Interviewer: A tyrosine on one of the target's helices sits within reach of both helices of this 66-residue minibinder. The target is a hemerythrin domain-containing protein from Rhodanobacteraceae.

Target sequence: MLSDNILLTDQHREMELGIAGLVDGSGSRAEFHAAVLLLRKHIYVEEVALFPVIDRDRARWMALAQMRYEHGDMWPHIESALALLEARADLEAMLDDAAAMERLLHAHDRKEEEAIYSVADRYVAAGGQPPLAEMFASTEIPAGWRCLRAPDALGDPGDRPVA

Starting binder: SEDLENNARFLPVQLPRFLRKVPRRARRRAEGGDPEQAERELEEDAAELRELVELFEFLAEEMAAA

Predicted complex (target, then binder):
Amino acid sequence: MLSDNILLTDQHREMELGIAGLVDGSGSRAEFHAAVLLLRKHIYVEEVALFPVIDRDRARWMALAQMRYEHGDMWPHIESALALLEARADLEAMLDDAAAMERLLHAHDRKEEEAIYSVADRYVAAGGQPPLAEMFASTEIPAGWRCLRAPDALGDPGDRPVA
Amino acid sequence: SEDLENNARFLPVQLPRFLRKVPRRARRRAEGGDPEQAERELEEDAAELRELVELFEFLAEEMAAA
């Protein structure tokens, strides 16, 4: 039986590899696309299933807040990269997003593993939830879902003053 | 110590970002934005503000204990 700590930690390594590979030229578009899709789903499952069961632990409030804010920092890059991939844009068009995601993940992942994943199995079990692997397999991200701290989408037609 | 240093670096950055967001959203609402979206945004912003207040209080307690 795979623990949630190991599952989430392994996903961090997979995301890191696929994203860094685009940045340094060692990886493929397909590997990058899979890594960004995984990162999006990873954040979704964390914010809707994992973090809420740990929120009751006041000793981890600051760490959880930091993780949610860091997800927000990544979110525009995830959205931009996926839009460019779906439009079949040249890889050069998404290198800035890939580099940003690589830097953000590097600063984020170890803190999350140490402060959050270290207790994930205990809190998921105590919350009466199935292992997170089942959520990864059985749920789809709702259309239009954005992580809690995602910034407003700048440049959306609705964000501009009406002329 | 390491936690305090990290928290003292991370948390204060979030307040100016929050404060820039609120007037931008208010301007959009005044200029005819979607009322349901504006209501959701106000609820989200109020919740974020309450959380930031609690987190800053927690940081202040950590500093006093250091």

How do they fit together?

Designer: That tyrosine, Y69, shares a helical face with the target's W61, M62, A65, Q66 and D73, while a target loop supplies R149 and D152. Every structure and effect on binding here is computed, a plausible guess rather than a measurement.

Interviewer: The first design makes L11→W and R24→L in the binder's first helix. What happens?

Designer: L11 rests against target M62, while R24 has no lasting contact. Predicted affinity is much lower. W11 still meets M62, but binder N6, N7 and L55 lose their contacts with target Q66, M62 and A65, respectively. The bulky tryptophan may pry the surfaces apart, though either substitution could contribute.

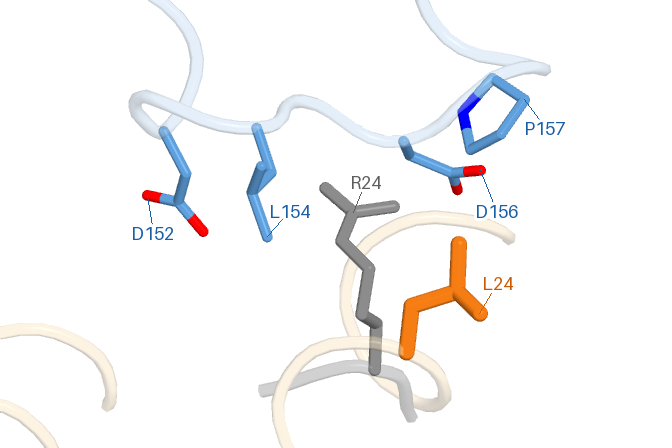
R24→L near target D152 and D156, with the old side chain gray, the new one orange and target residues blue. Here and below, any dashes link polar atoms that lie close in one sampled model; the text goes by what most predictions agree on, which may be fewer bonds.

Interviewer: Back on the starting binder, what about F10→D and L55→V?

Designer: F10 lies across target M62, A65, Q66 and Y69, and L55, on the second helix, covers W61, M62 and A65. The modelled interaction gets far weaker, with no reliable placement of the binder. Adding charge and removing hydrocarbon probably both suit this greasy patch poorly.

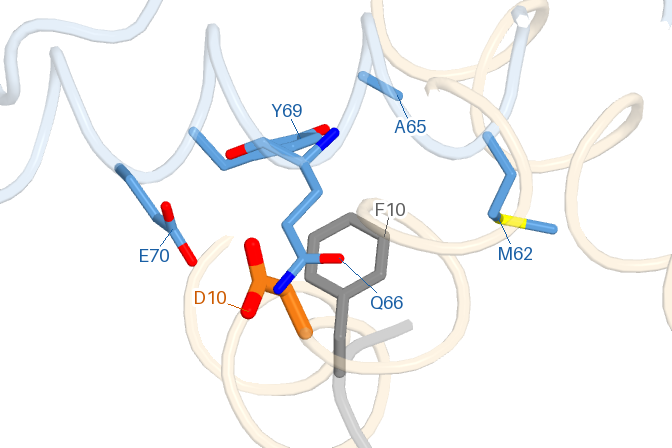
F10→D overlaid on the earlier pose, beside target M62, A65, Q66 and Y69.

Interviewer: And L52→V alone?

Designer: L52 reaches from the second helix to target Y69. This design comes out far behind in the prediction, and its position is uncertain. Valine is also hydrophobic, but may be too short to reach the ring, and it favors helices less.

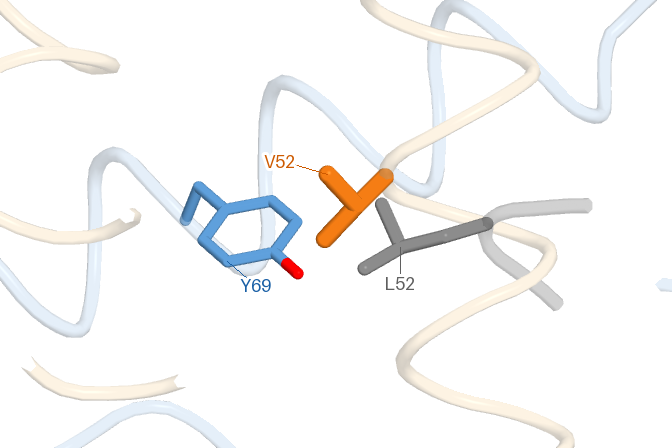
L52→V beside target Y69.

Interviewer: How do E31→Q and E51→R fare?

Designer: E31, on the first helix, has no stable target partner; E51, on the second, forms a salt bridge with target R149. Predicted affinity is far lower, and no clear arrangement emerges. Repulsion between the arginines is a likely cause, though the pair leaves that unproven.

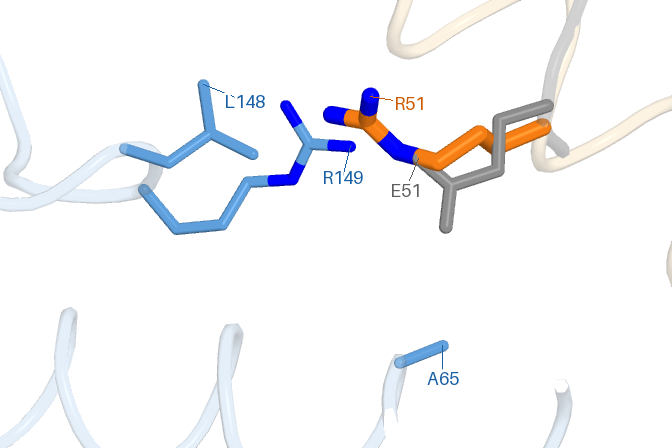
E51→R overlaid on the earlier pose, near target L148 and R149.

Interviewer: What does F58→L do?

Designer: Binder F58, late in the second helix, leans on target M62. The modelled interaction gets stronger, and this becomes the working design. L58 meets target W61 instead, so the smaller hydrophobic side chain may fit this edge better.

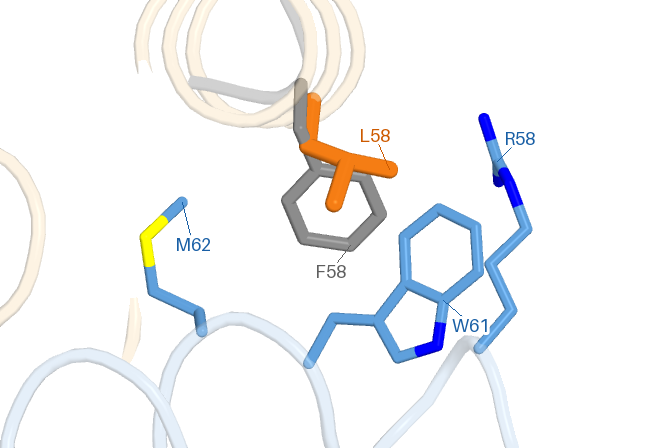
Binder F58→L beside target R58, W61 and M62.

Interviewer: With L58 carried forward, what about D3→E and L4→I?

Designer: Both sit at the start of the first helix without lasting target contacts. Predicted affinity is about the same, and neither is kept. The replacements also stay unengaged, which probably explains it.

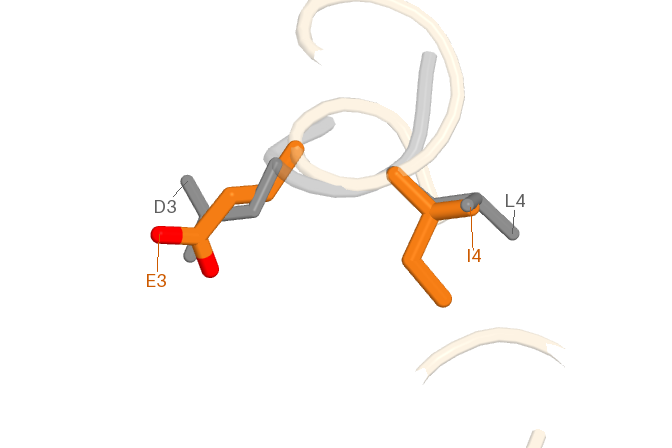
D3→E and L4→I, with no target residue near enough to show.

Interviewer: And E48→D with L58→Y?

Designer: E48, on the second helix, hydrogen-bonds to target Y69 and pairs with R149, while L58 touches target W61. The design falls far behind in the prediction, with no dependable pose. Aspartate keeps the charge but may lack the reach, and tyrosine may crowd the spot that suits leucine.

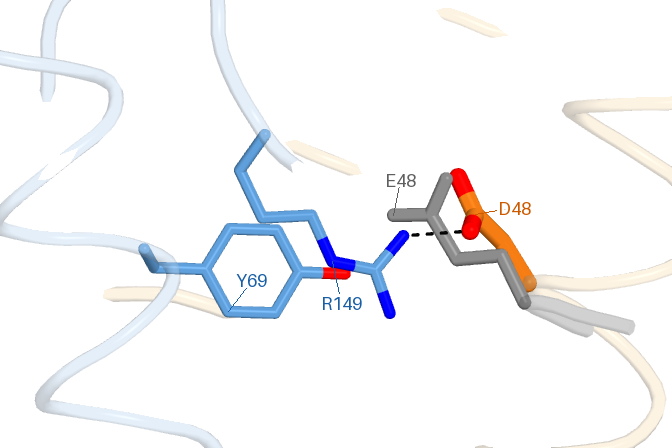
E48→D beside target Y69 and R149.

Interviewer: What comes of N7→T and L55→V?

Designer: N7, on the first helix, touches target M62, and L55 covers the target's W61, M62 and A65. The modelled interaction is much weaker, leaving the binder's placement unresolved. Both designs containing V55 fare badly, suggesting leucine's reach matters, although that substitution never appears alone.

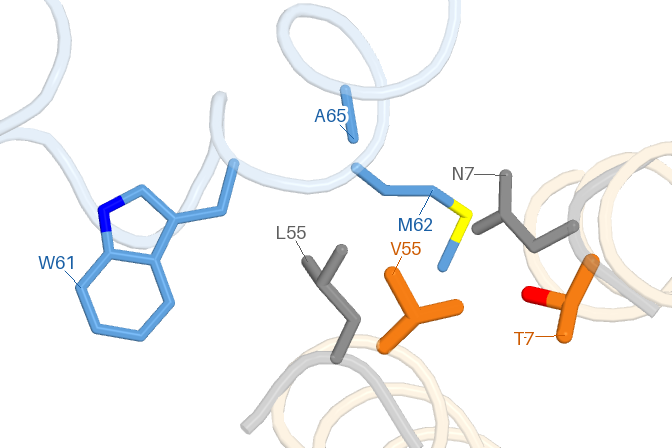
L55→V and N7→T near target W61, M62 and A65.

Interviewer: How about E43→R?

Designer: E43 sits on the second helix with no steady partner on the target. Predicted affinity is lower. R43 has none either, so the contacts don't explain the loss.

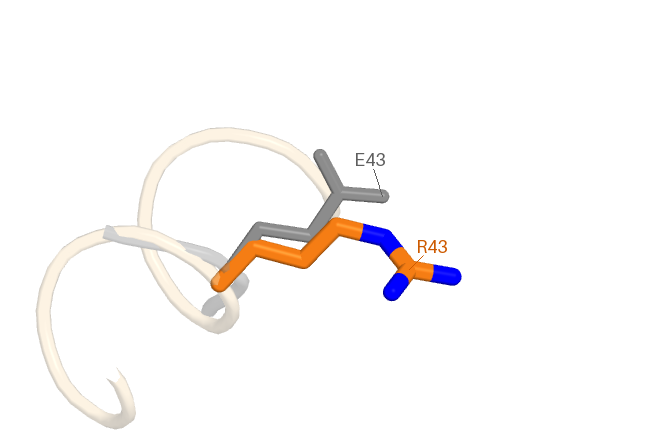
E43→R, with no target residue near enough to show.

Interviewer: And F10→Q by itself?

Designer: In the working design, F10 lies against target Q66 and Y69. The modelled interaction gets far weaker. Q10 keeps the contact with Q66 but loses Y69, suggesting that a flexible polar chain cannot replace the broad aromatic surface.

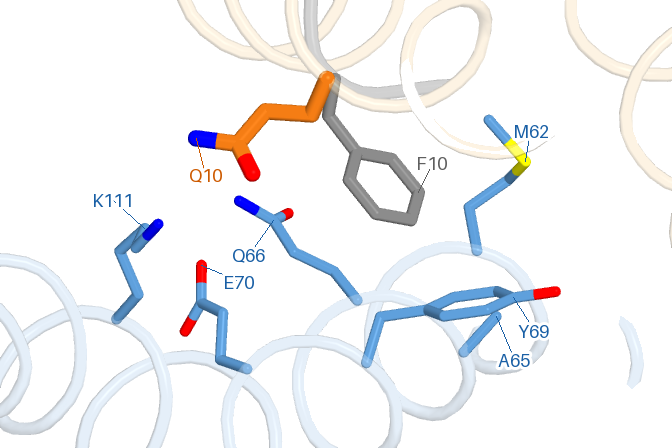
F10→Q near target M62, Q66 and Y69.

Interviewer: What about R25→M with E41→L?

Designer: R25, on the first helix, forms a salt bridge with target D152, while E41, on the second, puts a like charge near that aspartate. The design comes out behind in the prediction. M25 finds no lasting partner, and L41 only grazes target L154. Losing the bridge may outweigh any relief from repulsion.

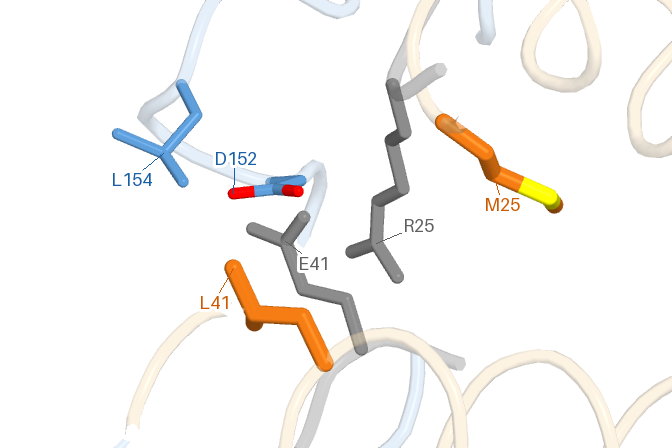
E41→L and R25→M near target D152 and L154.

Interviewer: How do N7→Y and Q14→M do?

Designer: On the first helix, N7 touches target M62 and Q14 touches target Y69. Predicted affinity is lower. Y7 reaches target M62 and A63, M14 stays against Y69, and binder L59 gains contact with M62 as L11 loses it. That reshuffling may worsen the fit, but the contacts offer no clear cause.

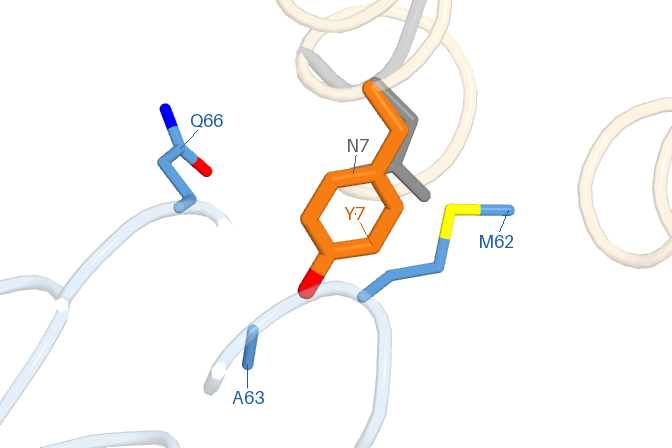
N7→Y near target M62, A63 and Q66.

Interviewer: And R28→Q with L59→E?

Designer: R28, on the first helix, pairs with target D152, and L59, on the second, just brushes target M62. The modelled interaction gets much weaker. Neither replacement engages the target, the binder shifts, and its N6 loses the hydrogen bond to target Q66. The missing salt bridge and a new charge near the hydrophobic patch could both contribute.

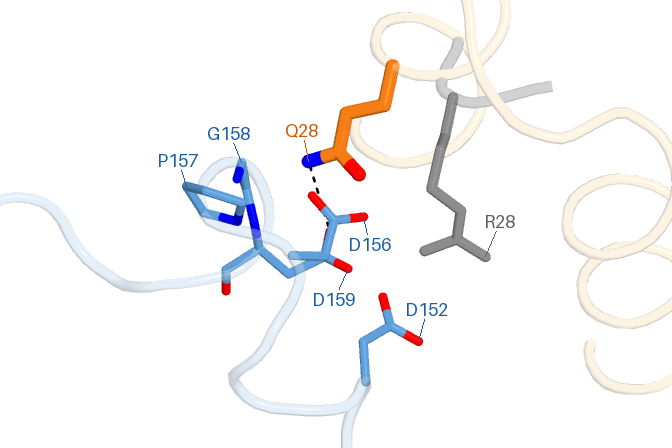
R28→Q near target D152, D156 and D159.

Interviewer: What happens with Q14→N and Q37→R?

Designer: Q14 rests on target Y69, while Q37, on the second helix, has no regular contact. This comes out far behind in the prediction. In a shifted pose, N14 touches target Q66 and hydrogen-bonds to the M62 backbone, R37 pairs with target D152, and binder D3 and N7 gain contacts. But binder N6, F10 and R25 let go of target Q66, Y69 and D152, respectively. The new contacts apparently fail to make up for those.

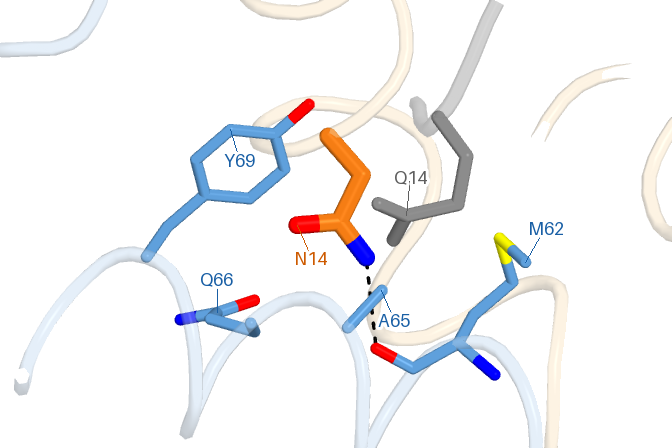
Q14→N with the old binder overlaid on the new pose, near target M62, Q66 and Y69.

Interviewer: How about P23→A and L49→G?

Designer: Neither P23, in the first helix, nor L49, in the second, has a steady target contact. Predicted affinity is higher, and both substitutions join the working design. The new residues also stay off the target, so their contacts give no explanation. Removing proline might regularize the helix, but glycine usually destabilizes one, and neither can take sole credit.

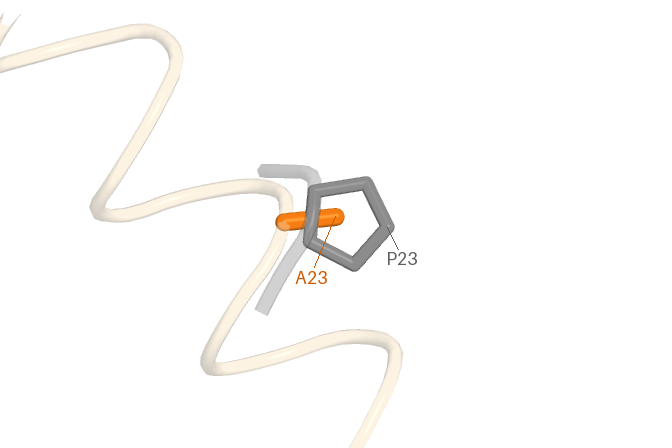
P23→A, with no target residue near enough to show.

Interviewer: And Q14→R with R28→H?

Designer: Q14 still lies against target Y69, and R28 pairs with target D152. The modelled interaction gets far weaker, with no trustworthy pose. Arginine may crowd the tyrosine, while the shorter, mostly neutral histidine is probably a poor partner for aspartate.

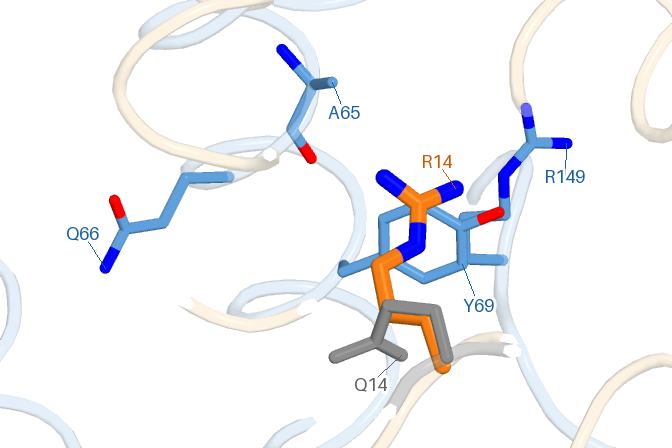
Q14→R overlaid on the earlier pose, near target Y69 and R149.

Interviewer: Which design is best overall?

Designer: The one carrying P23→A, L49→G and F58→L, which comes out ahead of the start in the prediction.

Final binder: SEDLENNARFLPVQLPRFLRKVARRARRRAEGGDPEQAERELEEDAAEGRELVELFELLAEEMAAA

Its interface is confidently modelled. It includes salt bridges absent at the start, from binder R20, R24 and E61 to target D159, D152 and R58, respectively.

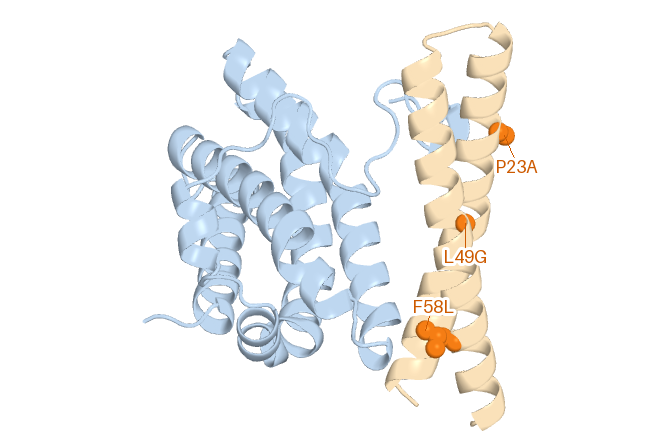
The final complex, with the target pale blue, the binder pale orange and side chains changed from the start as orange spheres.

Interviewer: So what does this target want from a binder?

Designer: The predictions favor surrounding target Y69 with an aromatic ring at binder position 10 and leucine at 52, and meeting target W61 with leucine at 58. Single substitutions support each of these.

Paired substitutions give softer support for the rest. They favor binder L11 and L55 against target M62, Q14 beside Y69, and glutamates at 48 and 51 facing target R149, with E48 also reaching the tyrosine. Binder arginines at 25 and 28 suit target D152.

The predictions argue against shortening the core leucines, putting polar groups or extra bulk against the hydrophobic patch, and removing or reversing the charges in salt bridges. They favor keeping this fit of shape and charge over gaining new contacts at its expense.